A surface that combines exposed backbone, scattered hydrophobic side chains and acidic residues poses a mixed chemical problem: a binder must cover the nonpolar groups without leaving nearby polar groups short of partners. The site considered here lay on a VapC family toxin of a type II toxin-antitoxin system from Aureimonas leprariae, and the binder was a nanobody, numbered sequentially along its chain. All structures and outcomes below were computed, and remain plausible predictions that no experiment has verified.

Target sequence: MKLLLDTHVLVWWLYKPELLSVPARKAINSGDNRLFVSAVSAYEIAAKHRLGKWPEVAELTREFDDILVSQSITSVPIASHQARMAALFHAEHRDPFDRLLAAQALSEEFHLITRDPVFAHFGVLTIW

Starting nanobody: EVQLVESGGGLVQAGGSLRLSCVASGIILSTRTMAWYRQPPGNERDWVATINKDAEQYADSVKGRFTVSRDNAKNTLYLQMNSLEPEDTATYYCWDARTQIWGQGTLVTVSS

Co-folded model of the target and the binder:
């Protein structure tokens, strides 16, 4: 399976793996699964760190790409068709980061590792 | 061009069962992430269930009562609805994730 990690799951995997559910941890650790992280998460991590809201991700903010490579995690850019899909969802949920992540998961056929139930409402298959 | 056509809706008493069908054309259904949504009268469209080749996932309100499935030979998506309740009354739509295309919907009315 192709697994897209939501932003908090990436940070927990790297720094606080005890916060992952058993199914999430098993899925990430399976050699049969490929791991992916979105450019959306790169933005969210860096923005929250800059605003003083997430001090523990300082190293991740500086070394994002090198850390992903060391964990065999593929970085996913945001495509224009994904951005348009995200904007056009008929859902009331307004968070643009969630909408972009959902659009990427649908278009690339990822299973999203997330504890947030909102993603299932976009039709995304989730693991937690 | 993609077309999705729902059928199987109707009037059913509470506690009853109904099976909805969605016949797809212009796509190979077995390769897709597909979902069922429903729109209760006067309300927003709500997610019901998602299926792809690897998994099925259900809204909490329908878990244990509804089953999504497909027949790849007939290019048809199904929703088996058991133990129906009046709050299940809605127009039901199938949806293809890749194209974002909806069917026309089929009305389900559950009487008390």
């Amino acid at each position: 399976m192709k697994l897209l990690l939501d932003t908090h799951v990436l940070v927990w995997w790297l720094y606080k793996p005890e916060l992952l559910s058993v199914p999430a941890r098993k899925a990430i650790n399976s050699g049969d699964n490929r791991l992916f992280v979105s450019a959306v998460s790169a933005y969210e991590i860096a923005a929250k760190h800059r605003l003083g809201k997430w001090p523990e991700v300082a190293e991740l903010t500086r070394e994002f790409d090198d850390i992903l490579v060391s964990q065999s995690i593929t970085s996913v850019p945001i495509a224009s068709h994904q951005a348009r899909m995200a904007a056009l969802f008929h859902a009331e949920h307004r968070d643009p980061f969630d909408r972009l992540l959902a659009a990427q998961a649908l278009s690339e056929e990822f299973h999203l590792i997330t504890r947030d139930p909102v993603f299932a409402h976009f039709g995304v298959l989730t693991i937690w | 061009e993609v077309q999705l056509v729902e059928s199987g809706g109707g009037l059913v008493q509470a506690g009853g069962s109904l099976r909805l069908s969605c016949v797809a054309s212009g796509i190979i259904l077995s390769t897709r992430t597909m979902a069922w949504y429903r729109q209760p009268p006067g309300n927003e469209r709500d997610w019901v269930a998602t299926i792809n080749k690897d998994a099925e996932q259900y809204a909490d309100s329908v878990k244990g009562r509804f089953t999504v499935s497909r027949d790849n030979a007939k290019n048809t998506l199904y929703l088996q609805m058991n133990s129906l309740e009046p709050e299940d009354t809605a127009t039901y739509y199938c949806w293809d994730a890749r194209t974002q295309i909806w069917g026309q919907g089929t009305l389900v009315t559950v009487s008390s």

In the starting model, the nanobody's CDR2 gathered around target Leu125, framework residues Tyr37 and Trp47 met the target's Ala120 to Gly123 stretch, and CDR3 reached target Met85 and Leu106. Each variant was built on and compared with the best design so far, termed the template. All substitutions were in the nanobody.

The first variant, A55R, replaced a CDR2 alanine that rested on target Leu125. It scored level with the template and was not retained. Arg55 kept that contact, reached target His111 and hydrogen-bonded to the backbone of target Thr126, while binder Ala97 lost contact with target Leu106. These changes may have offset one another.

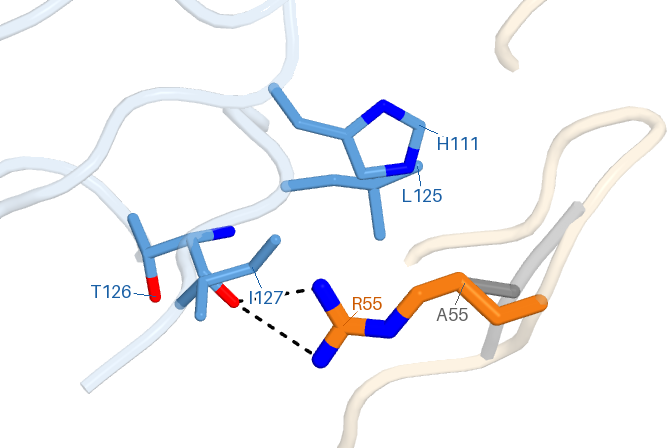
A55R near target His111, Leu125 and Thr126, with the old side chain gray, the new one orange and target residues blue. Only one of the repeated predictions is pictured each time, with dashes for its possible hydrogen bonds; the description keeps to bonds found in a majority of the models.

T50V and R98Y were introduced together. Thr50, in CDR2, had hydrogen-bonded to the target's Gly123 backbone and lain against Leu125, while Arg98, in CDR3, only grazed target Met85. The pair was predicted to bind far worse, and no reliable placement emerged. A hydroxyl and a positive charge had both been removed, so neither substitution could be singled out.

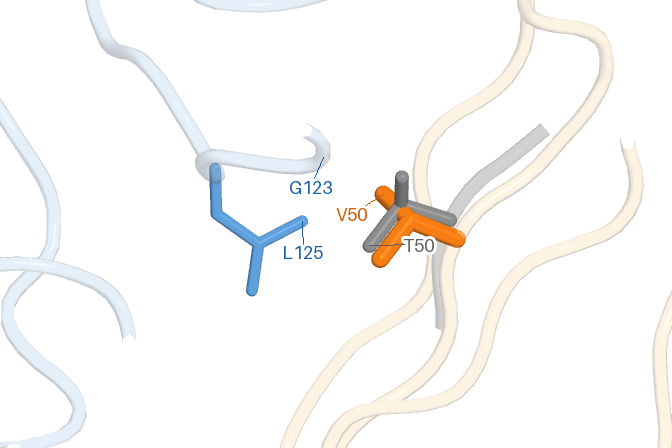
T50V beside target Gly123 and Leu125.

T33Q lengthened a CDR1 residue that made only marginal contact with target Glu109 and Gly123. The computed effect was neutral, and the template stood. Gln33 formed a hydrogen bond to the Gly123 backbone and leaned on target Leu125. Elsewhere, binder Arg98 formed a salt bridge with Glu109 and binder Ala97 lost target Leu106. The added contacts brought no net advantage.

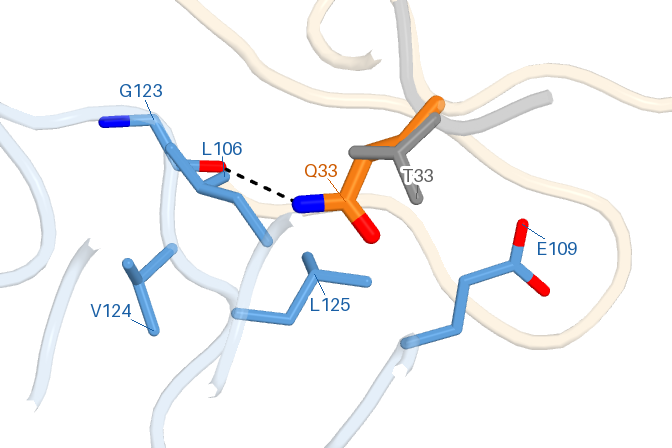
T33Q among target Glu109, Gly123 and Leu125.

Also in CDR1, T31L replaced a threonine that just brushed target Glu109. This variant underperformed in silico. Leu31 found no lasting partner, so the substitution may have exposed a hydrophobic side chain without compensation, although the contacts offered little explanation.

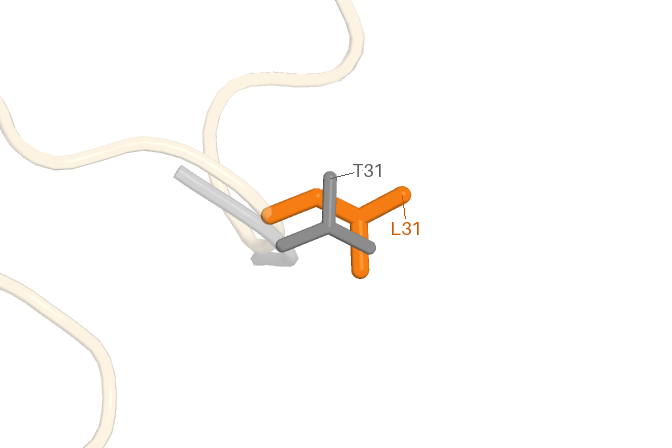
T31L, with no target residue close enough to be drawn.

I28D placed a carboxylate at a CDR1 position where isoleucine had no persistent target contact. It was computed to be favorable and became the template. Asp28 likewise stayed clear of the target, but binder Arg98 gained a salt bridge to target Glu109. The benefit was presumably indirect, perhaps through loop conformation or removal of exposed hydrophobic surface. The bridge alone was an insufficient explanation, having also appeared with T33Q.

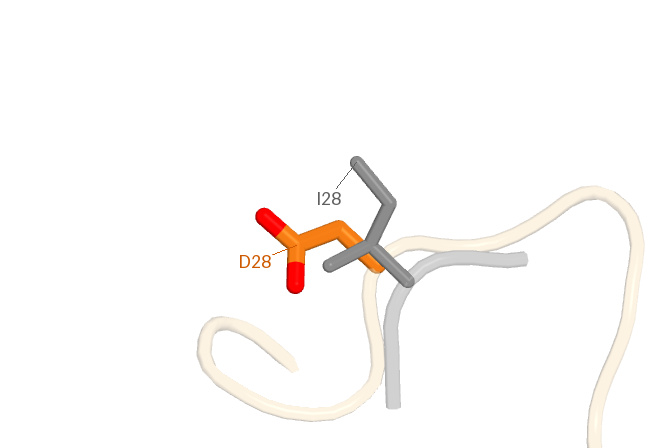
I28D, with no target residue within drawing range.

On this template, W95V shrank the CDR3 tryptophan that lay against target Leu106 and Gly123. Predicted binding was essentially unchanged, and tryptophan was kept. Val95 made no sustained target contact, but binder Tyr37 gained a hydrogen bond to the target's Phe122 backbone and binder Thr50 settled against Gly123. The neighbors may have compensated for the missing ring.

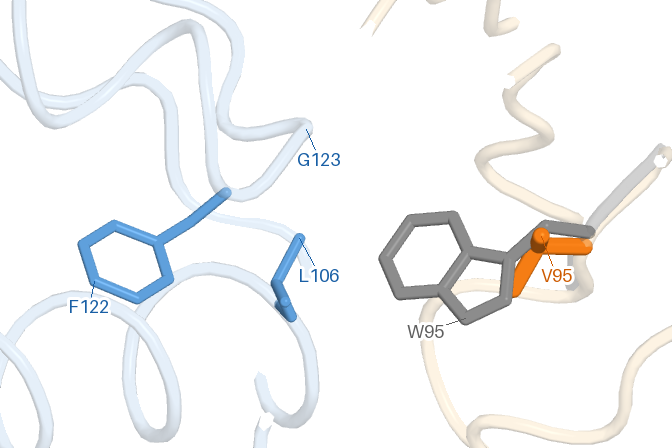
W95V facing target Leu106, Phe122 and Gly123.

D54H altered a CDR2 aspartate that contacted target Met1 and His111 in the template. The variant scored below the template. His54 retained only His111, and a hydrogen bond between binder Thr33 and target Glu109 disappeared. A small, negatively charged side chain may have suited this spot better than a ring.

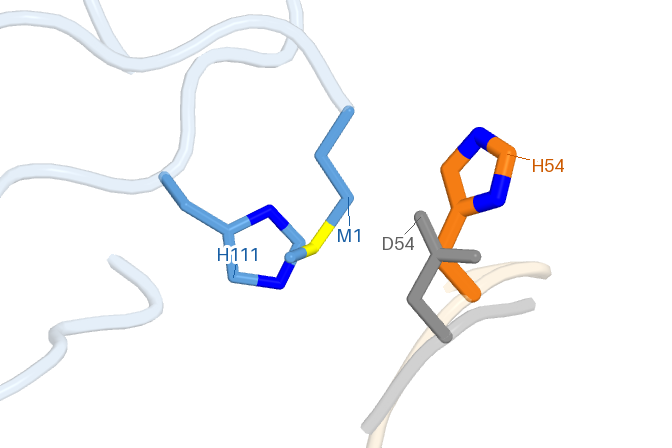
D54H next to target Met1 and His111.

T33N replaced the threonine that hydrogen-bonded to target Glu109 in the template. The substitution was computed to be unfavorable. Asn33 merely skimmed target Leu125, and binder Ala55 lost its own contact with that leucine. Asparagine apparently gave up threonine's hydrogen bond while being too short to make glutamine's bond to the target's Gly123 backbone.

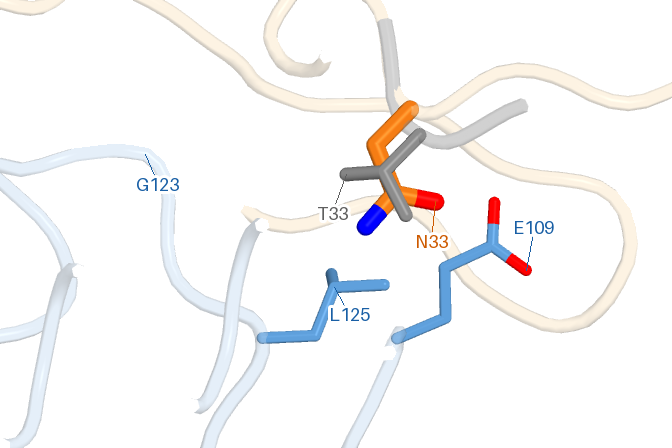
T33N near target Glu109, Gly123 and Leu125.

The next variant combined T31I and Q100N. Thr31 had lain at the fringe of target Glu109, and Gln100, in CDR3, against target Met85 and Phe89. Predicted binding worsened. Ile31 remained marginal, Asn100 lost both partners, and binder Thr50 gained contact with target Gly123. Shortening residue 100 was a plausible cause, but the earlier result with leucine at 31 left both substitutions suspect.

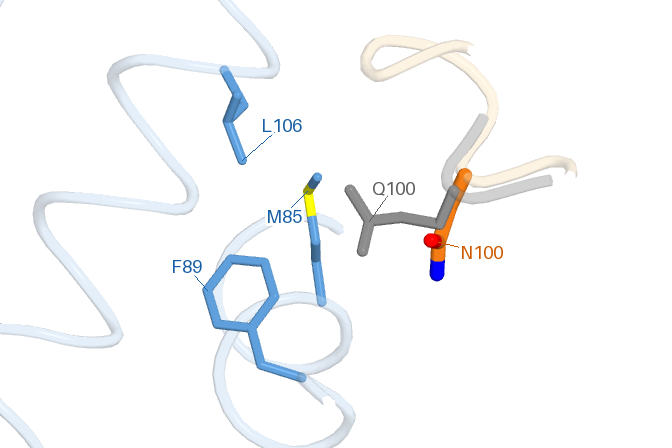
Q100N beside target Met85, Phe89 and Leu106.

T33Q and A55R were then combined, replacing the threonine bonded to target Glu109 and the alanine resting on target Leu125. The variant outperformed the template in silico and replaced it, carrying Asp28 forward. Gln33 and Arg55 both lay against Leu125 and hydrogen-bonded to the target backbone, at Gly123 and Thr126 respectively. Binder Asp54 drew back from target Met1, and binder Gln57 gave up Leu125 and its bond to the target's Val124 backbone. Long side chains with polar tips plausibly suited a leucine flanked by accessible backbone. Each substitution had been neutral alone, but before Asp28 was present, so their individual contributions remained unresolved.

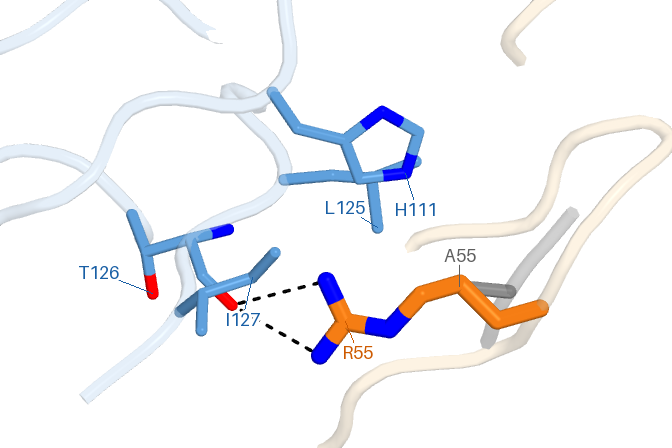
A55R alongside target His111, Leu125 and Thr126.

A97M enlarged a CDR3 alanine that now scarcely reached target Leu106. The result fell far below the template, and the model could not place the nanobody with confidence. Methionine may have been too bulky for the space, but no contacts were available to support this.

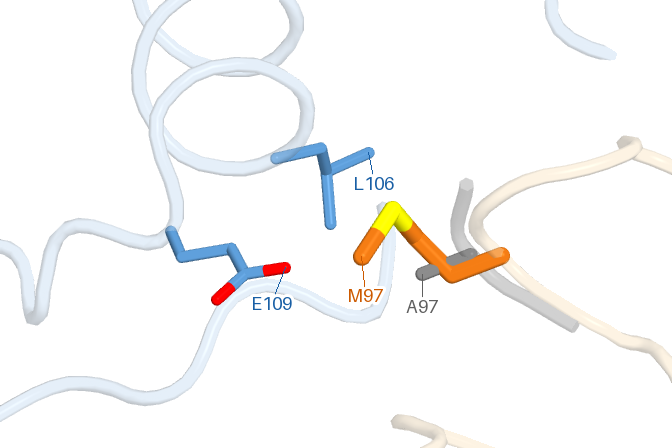
A97M near target Leu106 and Glu109.

T50S removed a methyl group from the threonine seated against target Leu125. The variant was predicted to bind much worse. Ser50 still touched the leucine, but binder Arg55 no longer did, while binder Gln57 recovered Leu125 and its bond to the target's Val124 backbone. The methyl group may have helped organize packing around the leucine, although this modest rearrangement hardly explained so large a loss.

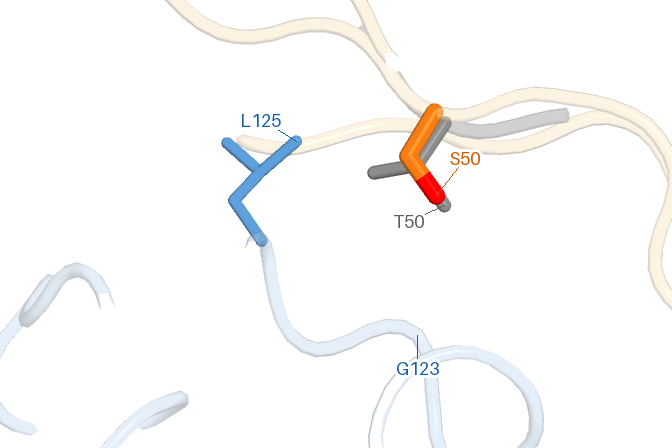
T50S next to target Gly123 and Leu125.

Q100I exchanged the glutamine contacting target Met85 for a branched hydrocarbon side chain. It underperformed in silico. Ile100 preserved that contact, and binder Gln57 again recovered target Val124 and Leu125, so the contacts did not account for the decline. Glutamine's combination of length and polarity, which neither isoleucine nor asparagine offered, may have mattered.

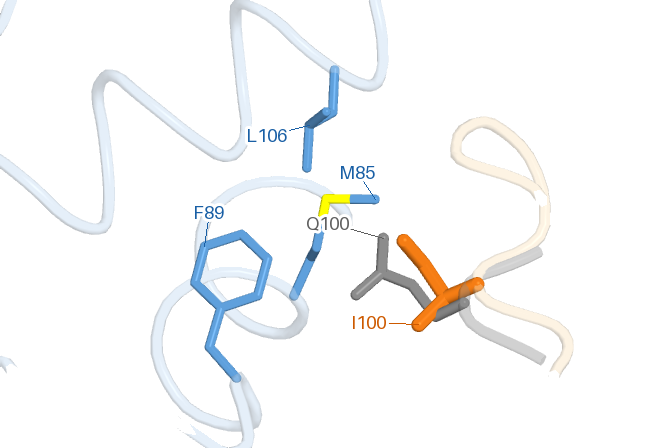
Q100I near target Met85, Phe89 and Leu106.

Another variant paired D54I with Q100I, replacing the aspartate now only loosely touching target Met1 and His111 and the glutamine on target Met85. The combination was computed to be strongly unfavorable and yielded no dependable binding geometry. Because Q100I alone had cost less, D54I probably added to the penalty, at least in this pairing.

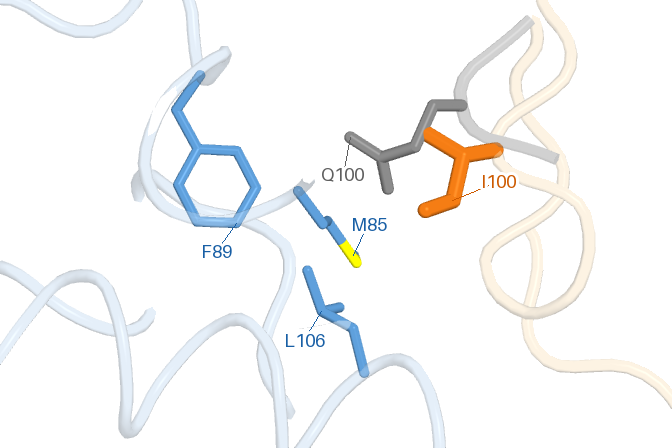
Q100I in the double variant, with target Met85, Phe89 and Leu106.

D54Y put an aromatic ring in place of the same aspartate at the margin of target Met1 and His111. This variant scored below the template. Tyr54 made fuller contact with both residues, so the extra packing evidently did not pay. Together with the histidine and isoleucine variants, this suggested a preference for aspartate's charge or small size.

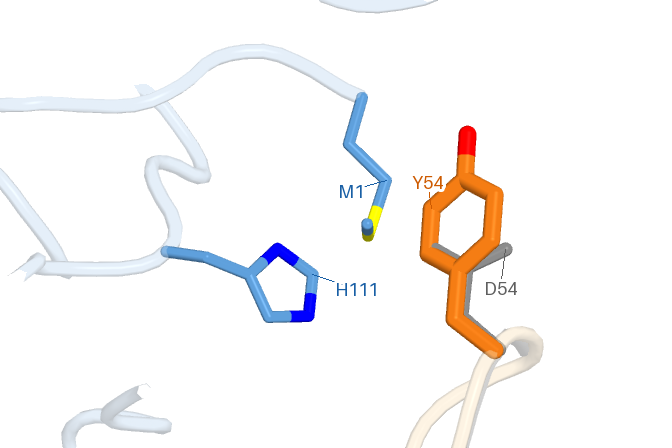
D54Y beside target Met1 and His111.

R98Q neutralized the CDR3 arginine that formed the salt bridge with target Glu109. Predicted binding was far worse. Gln98 held no stable target contact, and new contacts of binder Gln57 with target Leu125 and binder Gln100 with target Phe89 did not compensate. Loss of the charge pair was the likely cause, and may also have contributed in the variant containing R98Y.

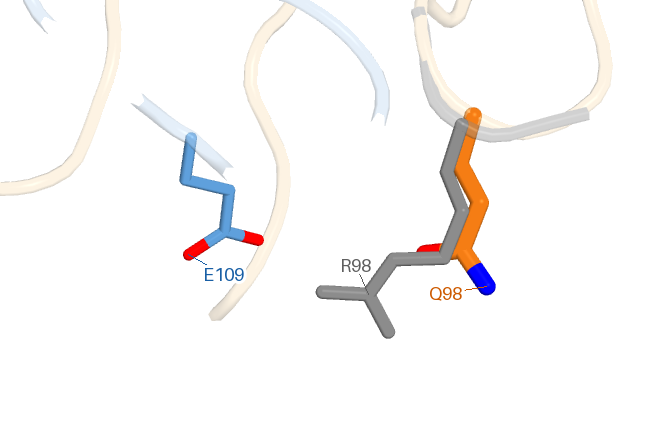
R98Q opposite target Glu109.

The best design overall therefore carried I28D, T33Q and A55R. It was predicted to bind far better than the starting nanobody, with a confidently modelled interface.

Final nanobody: EVQLVESGGGLVQAGGSLRLSCVASGIDLSTRQMAWYRQPPGNERDWVATINKDREQYADSVKGRFTVSRDNAKNTLYLQMNSLEPEDTATYYCWDARTQIWGQGTLVTVSS

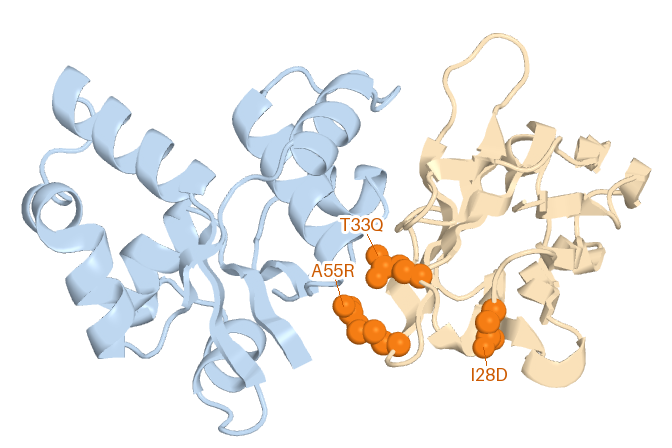
The final complex, with the target pale blue, the binder pale orange and side chains that differ from the start shown as orange spheres.

Taken together, the predictions favored a binder that surrounded target Leu125 while hydrogen-bonding to the adjacent backbone. Binder Gln33 and Arg55, in combination, did both with long, polar-tipped side chains. Thr50 and Asn52 added packing on the leucine, and Gln57 bonded to target Thr126. Beside this patch, binder Tyr37 bonded to the target backbone at His121 and Gly123, and Trp47 covered target Ala120 and His121, though neither was varied. Binder Glu44 remained near the like charge of target Glu92, an untested possible liability.

The predictions also favored a positive side chain at binder position 98 opposite target Glu109, glutamine at 100 against target Met85, a small residue at 97, and aspartate at 54 and at the noncontacting position 28. Tryptophan at 95 contacted target Leu106 but proved replaceable by valine on the template tested. The changes to avoid were neutralizing Arg98, trimming Thr50 to serine, placing asparagine at 33, and introducing larger or more hydrophobic side chains at 31, 54, 97 or 100.